Mutating an antibody Fv against a putative endonuclease

The target was a putative endonuclease from Alphaproteobacteria: MSGVVYMMSDKPRGVIYTGVTSDLESRIFDHRNALQKGYTERYRAKNLVWFETHPNIVLAIQREKSLKRYMREWKIRLIEELNPTWMDLYERINEIANAYRPHENTRKWGDYN

The starting Fv, with its heavy chain (HC) and light chain (LC) each numbered sequentially, was: VH: EVQLVESGGGLIQPGGSLRLSCAASGFQISLFYMSWVRQAPGKGLEWVSVITDGGNTNYADSVKGRFTISRDNSKNTLYLQMSSLRAEDTAVYYCARSYGGILLYWGQGTMVTVSS VL: DIQMTQSPFTLSASVGDRVTITCRASQSIGISLNWYQQKPGKAPKLLIYAVSLLRSGVPSRFSGSESGTDFTLTISSLQPEDFATYYCQQHHSFPLTFGQGTKVEIK

Computed backbone of the complex, before any changes:
Amino acid sequence: MSGVVYMMSDKPRGVIYTGVTSDLESRIFDHRNALQKGYTERYRAKNLVWFETHPNIVLAIQREKSLKRYMREWKIRLIEELNPTWMDLYERINEIANAYRPHENTRKWGDYN
Amino acid sequence: EVQLVESGGGLIQPGGSLRLSCAASGFQISLFYMSWVRQAPGKGLEWVSVITDGGNTNYADSVKGRFTISRDNSKNTLYLQMSSLRAEDTAVYYCARSYGGILLYWGQGTMVTVSS
Amino acid sequence: DIQMTQSPFTLSASVGDRVTITCRASQSIGISLNWYQQKPGKAPKLLIYAVSLLRSGVPSRFSGSESGTDFTLTISSLQPEDFATYYCQQHHSFPLTFGQGTKVEIK
Repeated sequence: MSGVVYMMSDKPRGVIYTGVTSDLESRIFDHRNALQKGYTERYRAKNLVWFETHPNIVLAIQREKSLKRYMREWKIRLIEELNPTWMDLYERINEIANAYRPHENTRKWGDYN
Repeated sequence: EVQLVESGGGLIQPGGSLRLSCAASGFQISLFYMSWVRQAPGKGLEWVSVITDGGNTNYADSVKGRFTISRDNSKNTLYLQMSSLRAEDTAVYYCARSYGGILLYWGQGTMVTVSS
Repeated sequence: DIQMTQSPFTLSASVGDRVTITCRASQSIGISLNWYQQKPGKAPKLLIYAVSLLRSGVPSRFSGSESGTDFTLTISSLQPEDFATYYCQQHHSFPLTFGQGTKVEIK
């Protein structure tokens, strides 16, 4: 089972939230729509700014634990090496999912709530 | 600045052993996945092995049991110990710093030739 | 193991041409698909990760897309510096695997 380590943010060099999931698209939907109760900074961080896909969820969990111990400046470096403008990557992920099933209406975010 | 410099390549007879090194600078090797990728002359790319930031390892079937990936964090150096070498192991060997399975930074490679 | 079947193996094109390179995965790999460019005597360079995300500094004439298990690299208007060999690579599962490569040559 594959896994994804990801980082969310509110703006370039803003707050950074690190997480891990087996279903990136679903988890980012939850973040963007504040469907999970919890820490207020998490709800502010609606942009997906970085992710790593891993062939093994156990490796992804280990990686996420390591990244949570990184100094903030090292996390910023990881983000900026691949995404220097801190672009929200969620729309690109959603476009790929829609291309798989262009005639299905189940992926529209408002429709699930 | 991220730099990766491979060394230790050369000519070796079949059945021989050789250790490749990859000296890293501009980052701490222990914080990343590190991979070896090889390319036979005139051929495509073949992933060889990975060591994770946690020290877990994985290998291509073609080298499993013969090659060992390791690192020395105090020297910031990645290694590939190769044994029971075969002619089909002849290739340029690259080390790469990985974001999971994304090979972002590559060295320039070191040539290994396995020939009688 | 996941096989990555790349086509064509060789492609002749002129500056300004639209170039399309295809890579088929033997099973579903989600978004775990990268594209690399390699010039003679040089190490490969990452162009695209996660199917369609351009590495910083990669010109916008490069794009990536997918349909099912078919992945496509497109160069909208080929430039002289784009003559190179291109590889797709999956990292959905071990072993990590590359396509056989597509050499883009000047016509």

All structures and effects below came from computational prediction, and none was confirmed by experiment.

1. For the mutant carrying HC Phe32Lys and LC Phe94Tyr, predicted association was strongly disfavored relative to the reference, the best design so far and here the starting Fv. HC Phe32 had rested against the target's Leu78, and LC Phe94 against its Pro55 and Leu59. The mutant could not be placed reliably, but a charge and a hydroxyl may have suited these nonpolar patches poorly.

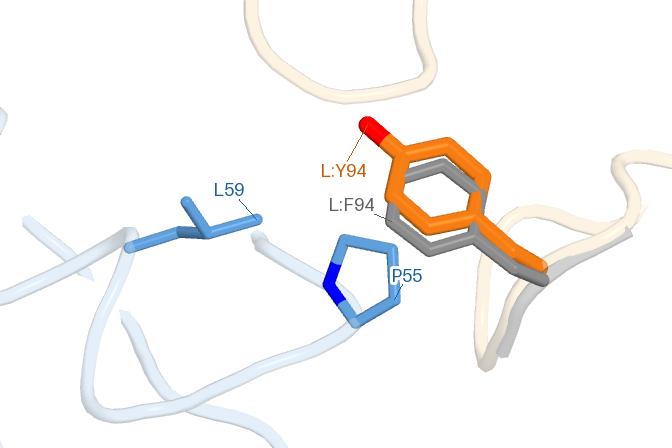
LC Phe94Tyr laid onto the reference pose near Pro55 and Leu59, with the old side chain gray, the new one orange and target residues blue. In every panel, a dashed line is a polar contact in that particular model; a bond that most other predictions lack is treated as absent in the text.

2. HC Tyr99His, HC Gly100Leu and LC Ala50Lys were predicted to reduce affinity sharply, and gave no trustworthy pose. HC Tyr99 had lain among the target's Trp50, Glu52, Leu78 and Leu82 while hydrogen-bonding to Glu81, a role histidine may be too small to fill. HC Gly100 had skirted target residues 52 to 54 and LC Ala50 had touched target Phe51, so crowding was also plausible.

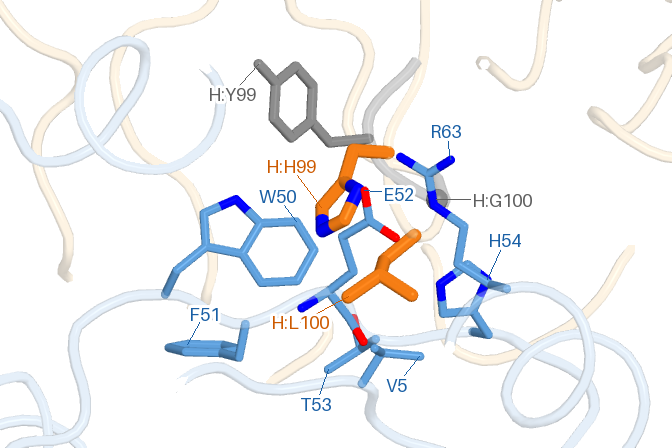
HC Tyr99His and Gly100Leu laid onto the reference pose beside target Trp50 through His54.

3. Following LC Ser52Leu and LC His92Phe, the binder was expected to bind more tightly, and it became the reference. LC Ser52 had only grazed the target's Arg92 and Ile96, whereas leucine settled against both. LC Phe92 likewise firmed up a faint contact with target Ser2. Extra buried surface at either site could explain the gain.

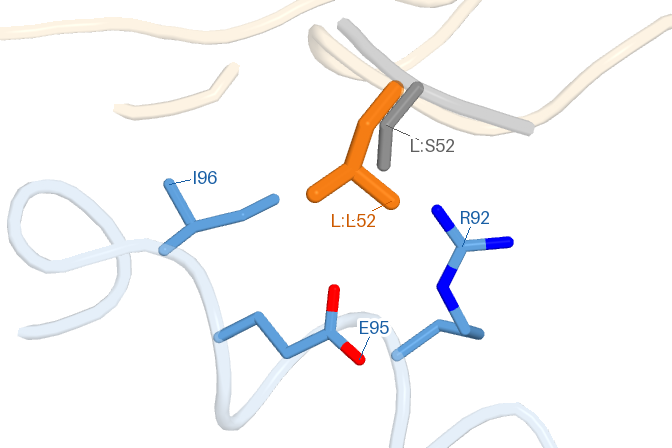
LC Ser52Leu beside target Arg92 and Ile96.

4. For HC Gly100Lys with LC Leu53Ser, the predicted outcome was a large loss of affinity, with no dependable pose. Serine removed a side chain that had covered the target's Phe51 and Arg92. As in mutant 2, HC Gly100 had been enlarged, hinting at little room beside target Glu52 to His54.

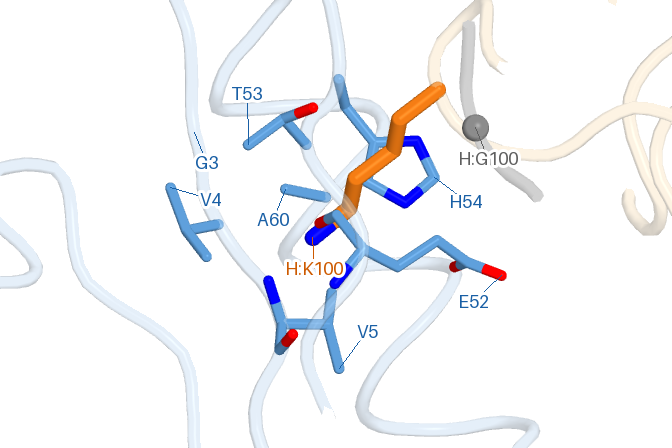
HC Gly100Lys laid onto the reference pose near target Glu52, Thr53 and His54.

5. With LC Ile31Trp and LC Val51Leu, modelled association was weaker than for the reference. Tryptophan kept the target's Ile96 and traded Thr53 for Val4 and Phe51, while LC Leu51 largely let go of Ile96. LC Glu66 also lost Ile96, and LC His91 lost its hydrogen bonds to target Thr53, suggesting that the added bulk displaced useful neighbors.

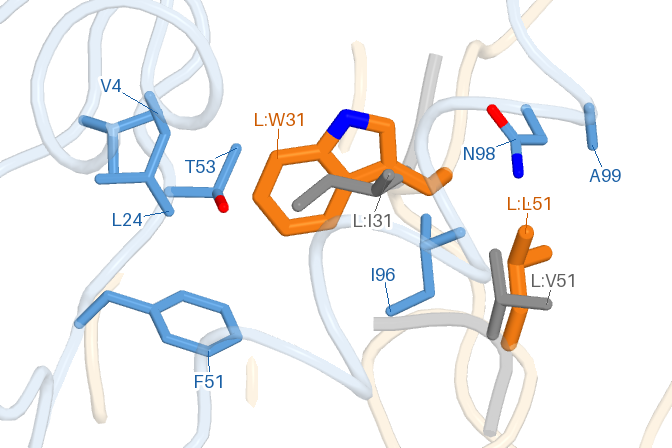
LC Ile31Trp and Val51Leu among target Val4, Phe51, Thr53 and Ile96.

6. HC Arg97Tyr, HC Leu104Phe and LC Ser93Thr were predicted to reduce affinity greatly, leaving the pose uncertain. Tyrosine could not replace the salt bridge from HC Arg97 to the target's Glu81, and phenylalanine may have been too large where HC Leu104 met target Leu82. LC Ser93 had hardly been engaged.

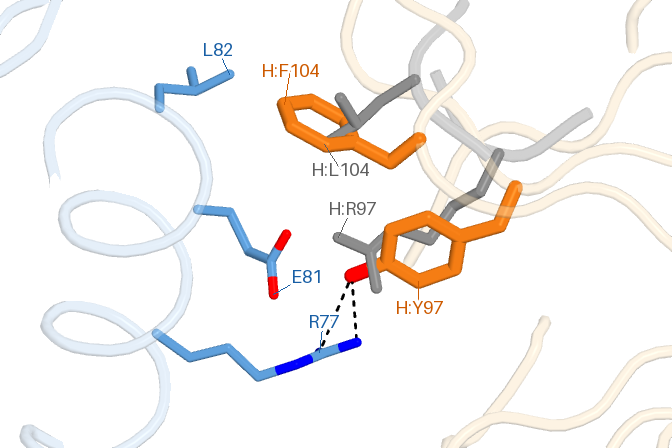
HC Leu104Phe and Arg97Tyr near target Arg77, Glu81 and Leu82.

7. After HC Gly54Val, LC Ile31Leu and LC His91Asp, the binder was expected to bind more tightly, and all three were carried forward. HC Val54 brushed the target's Gln62 and Ser66, and LC Leu31 moved from target Thr53 to Ile93 while keeping Ile96, a good chemical match for leucine. LC Asp91 kept a hydrogen bond to Thr53's side chain but lost the one to its backbone. These contacts did not single out a cause.

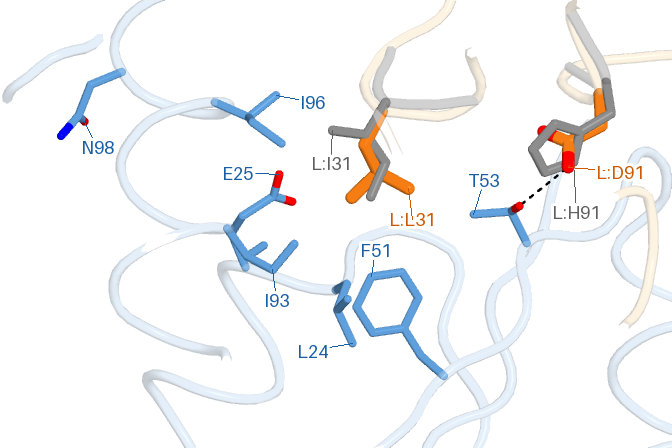
LC Ile31Leu and His91Asp with target Thr53, Ile93 and Ile96.

8. For HC Leu31Gly, HC Tyr33Leu and HC Asn56Thr, the prediction was essentially unchanged affinity, so the reference stayed. Glycine gave up the target's Tyr70 and Trp74 but kept a backbone hydrogen bond to Arg63, and HC Phe32 picked up Trp74, perhaps compensating. HC Leu33 still touched target His54, though without tyrosine's hydrogen bonds. HC Thr56 preserved the contacts with target Leu59 and Gln62.

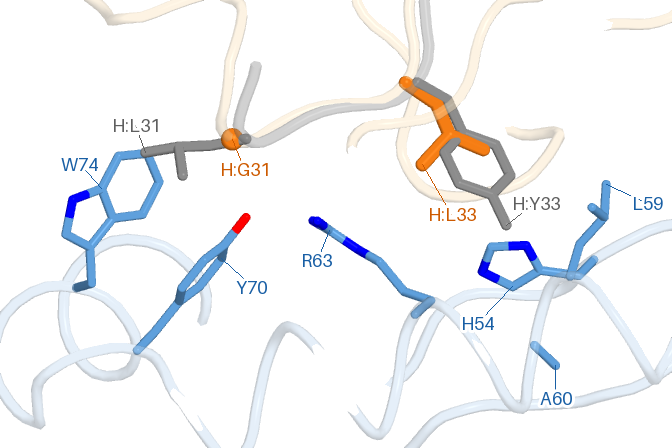
HC Leu31Gly and Tyr33Leu near target His54, Leu59, Tyr70 and Trp74.

9. For the mutant carrying HC Gln28Asp and HC Leu31Gly, computed association was on par with the reference. HC Asp28 only skimmed the target's Trp74. HC Phe32 again took over that tryptophan, supporting the idea that the HC Leu31 side chain was dispensable.

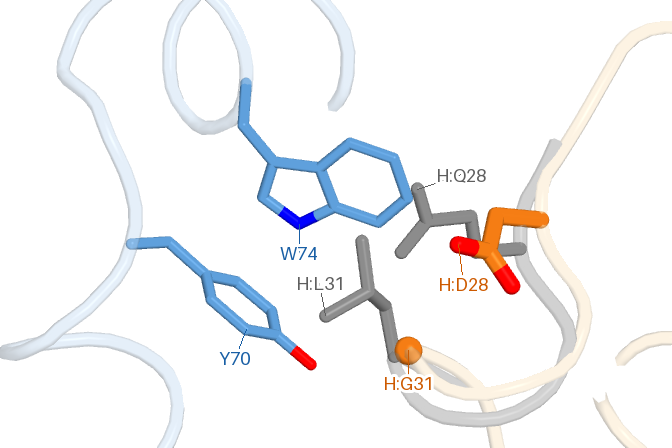
HC Leu31Gly and Gln28Asp beside target Tyr70 and Trp74.

10. HC Tyr105Phe and LC Tyr49Gln were predicted to reduce affinity. HC Phe105 leaned more firmly on the target's Glu81, and LC Arg55 gained a hydrogen bond to that residue's backbone. However, LC Gln49 scarcely reached target Leu82, which tyrosine had covered, and LC Leu53 lost target Leu89. A polar amide may have fitted this greasy patch badly.

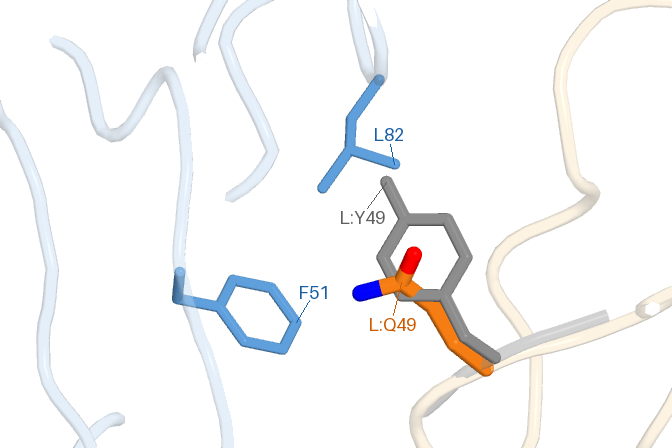
LC Tyr49Gln next to target Phe51 and Leu82.

11. Following LC Leu52Met and LC Ser93Gly, the binder was expected to bind about as tightly as the reference. Methionine kept the target's Arg92 and Ile96 and added Ile93, but a backbone hydrogen bond to Arg92 disappeared, possibly an even trade. LC position 93 stayed marginal beside target Pro55.

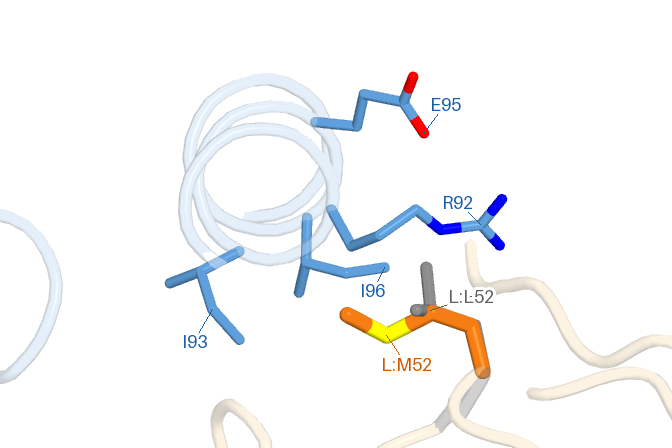
LC Leu52Met against target Arg92, Ile93 and Ile96.

12. For HC Val54Ala, HC Leu104Val and LC Asp91His, the predicted outcome was a steep loss of affinity. The shorter HC Val104 nearly lost the target's Leu82, and HC Ala54 no longer brushed Ser66. LC His91 hydrogen-bonded to the backbone of target Thr53 instead of its side chain. Weaker nonpolar contact and the partial undoing of mutant 7 may both have contributed, though such modest changes did not fully explain the drop.

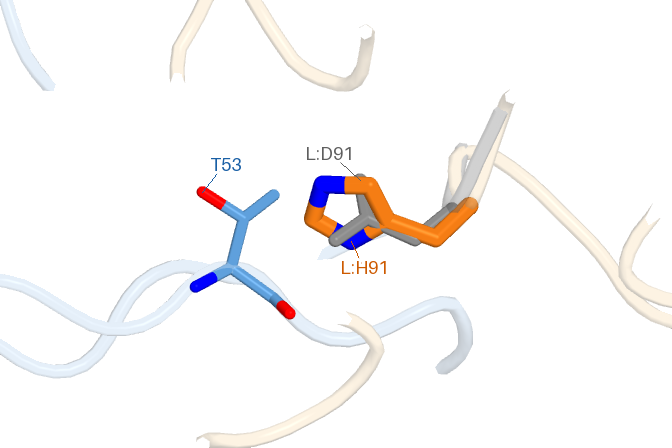
LC Asp91His beside target Thr53.

13. With HC Asp53Phe and LC Leu52Phe, predicted association was disfavored relative to the reference. HC Phe53 lay against the target's Leu59, Gln62 and Arg63, but forfeited aspartate's salt bridge to Arg63 and hydrogen bond to Ser66. LC Phe52 traded target Arg92 for Ile93 and kept Ile96. The pose shifted: HC Tyr99 gained hydrogen bonds, while LC Asp91 lost its bond to target Thr53 and LC Phe94 left Leu59. The missing charge pair was a likely cause.

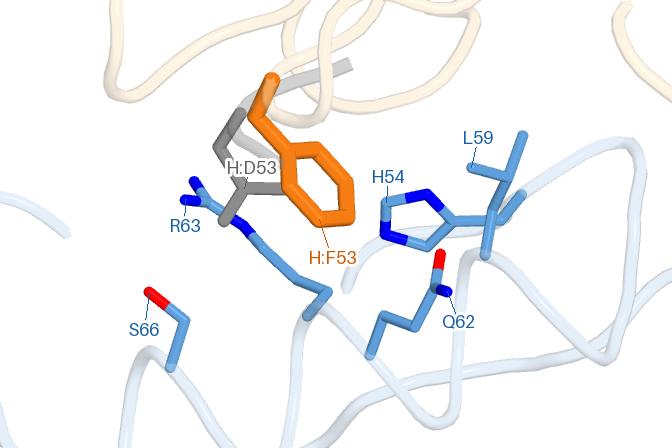
HC Asp53Phe among target Leu59, Gln62, Arg63 and Ser66.

14. HC Tyr105Leu, LC Ile29Trp and LC Leu31Trp were predicted to lower affinity. LC Trp29 reached the target's Tyr100, and LC Trp31 spread over Leu24, Phe51, Thr53 and Ile96 but left Ile93. HC Leu105 had no lasting contact, and LC Leu96 lost target Pro55. As in mutant 5, tryptophan at LC position 31 touched more surface without evident benefit, perhaps because it fitted poorly.

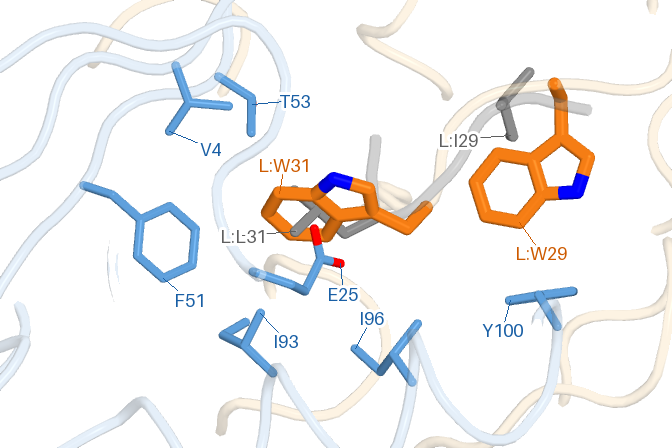
LC Leu31Trp and Ile29Trp near target Phe51, Thr53, Ile96 and Tyr100.

15. After LC Phe92Leu and LC Phe94Tyr, the binder was expected to bind far less tightly. LC Leu92 only grazed the target's Ser2, and LC Tyr94 kept Pro55 but lost Leu59. HC Tyr33 and HC Thr52 also lost Leu59, and HC Tyr99 left target Glu52 while gaining a hydrogen bond to Leu78's backbone. Together with mutant 1, this suggested that a hydroxyl at LC position 94 was unwelcome.

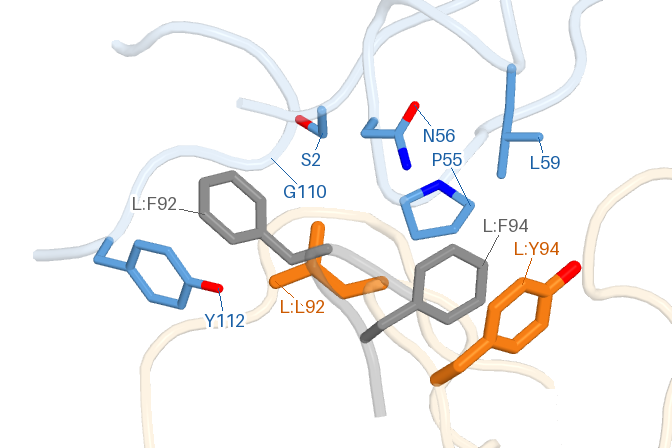
LC Phe92Leu and Phe94Tyr near target Ser2, Pro55 and Leu59.

16. For HC Tyr105Trp with LC Ser93Gly, the prediction was no real change in affinity. Tryptophan turned a faint contact with the target's Glu81 into a close, hydrogen-bonded one, and LC Glu66 met target Tyr100. LC Gly93 remained peripheral. Why the added contacts brought no gain was unclear.

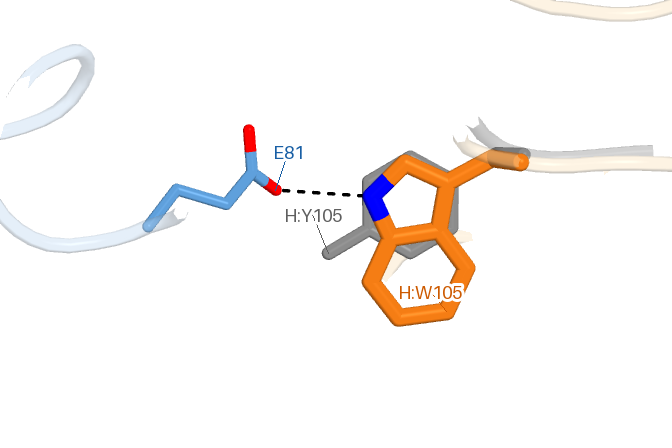
HC Tyr105Trp beside target Glu81.

17. For the mutant carrying HC Tyr105Arg and LC Tyr49Leu, modelled association matched the reference. Arginine formed a salt bridge with the target's Glu81, while LC Leu49 mostly lost target Leu82. The two effects may have cancelled, or leucine may simply have suited this nonpolar site better than glutamine had.

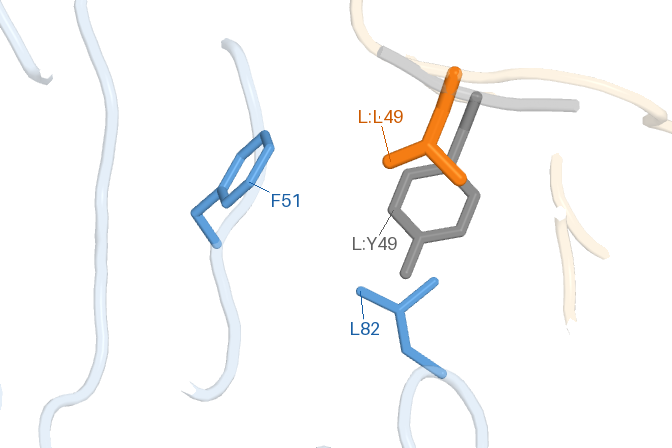
LC Tyr49Leu next to target Phe51 and Leu82.

18. HC Asn56His and LC Leu52Tyr were predicted to enhance affinity, and both were kept. HC His56 preserved the contact with the target's Leu59 and the hydrogen bond to Gln62. LC Tyr52 left target Arg92 to lie along Ile93, Ile96 and Ala97, while LC Leu53 gained Ile93 and LC Leu31 gained target Trp109. Broader coverage of this nonpolar helix face plausibly helped. Phenylalanine had sat similarly in mutant 13, which pointed further to HC Asp53Phe as the problem there.

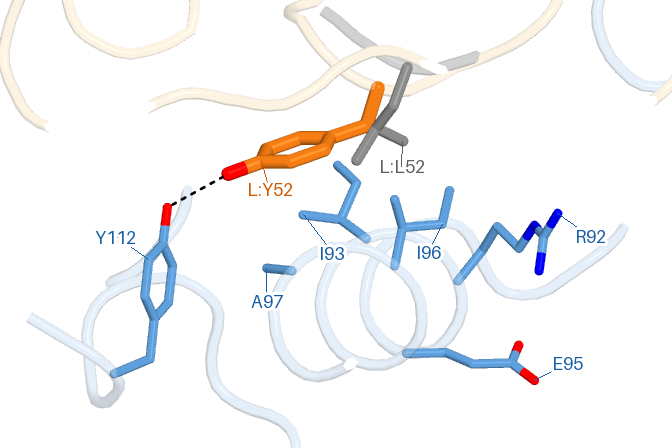
LC Leu52Tyr alongside target Ile93, Ile96 and Ala97.

Mutant 18 was the best design overall, with a confidently modelled interface and far better predicted binding than the start. It carried HC Gly54Val and Asn56His, and LC Ile31Leu, Ser52Tyr, His91Asp and His92Phe.

Its sequence was: VH: EVQLVESGGGLIQPGGSLRLSCAASGFQISLFYMSWVRQAPGKGLEWVSVITDVGHTNYADSVKGRFTISRDNSKNTLYLQMSSLRAEDTAVYYCARSYGGILLYWGQGTMVTVSS VL: DIQMTQSPFTLSASVGDRVTITCRASQSIGLSLNWYQQKPGKAPKLLIYAVYLLRSGVPSRFSGSESGTDFTLTISSLQPEDFATYYCQQDFSFPLTFGQGTKVEIK

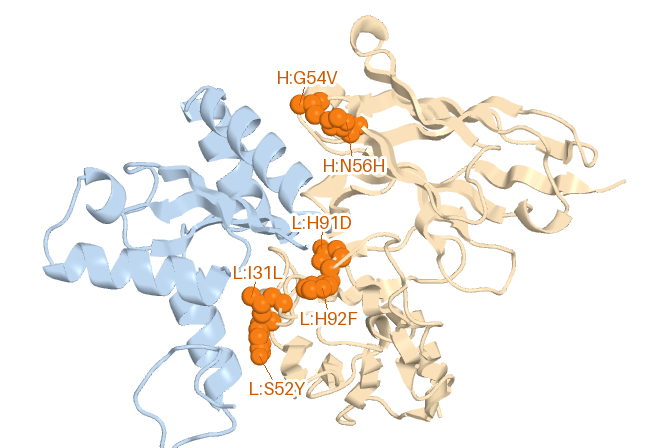
The final complex, with the target pale blue, the binder pale orange and side chains that differ from the start shown as orange spheres.

What did this target want? No mutation was tested alone, so single-position preferences remained inferences. The predictions favored nonpolar cover for its hydrophobic patches: tyrosine at LC 52 and leucine at LC 53 along the helix bearing Ile93, HC Tyr99 and Leu104 around target Leu82, and phenylalanine at LC 94 over target Pro55 and Leu59. Leucine at LC 31 and phenylalanine at LC 92 also came with predicted gains. The favored polar partners were HC Asp53 for target Arg63, HC Arg97 and Tyr99 for target Glu81, and LC Asp91 for target Thr53, with a hydrogen-bonding side chain at HC 56 for target Gln62.

HC 31, HC 105 and LC 93 appeared fairly tolerant. The predictions argued against enlarging HC Gly100, resizing HC Leu104, placing tryptophan at LC 31, removing the salt bridges to target Arg63 and Glu81, or adding polar groups at HC 32, LC 49, LC 53 or LC 94.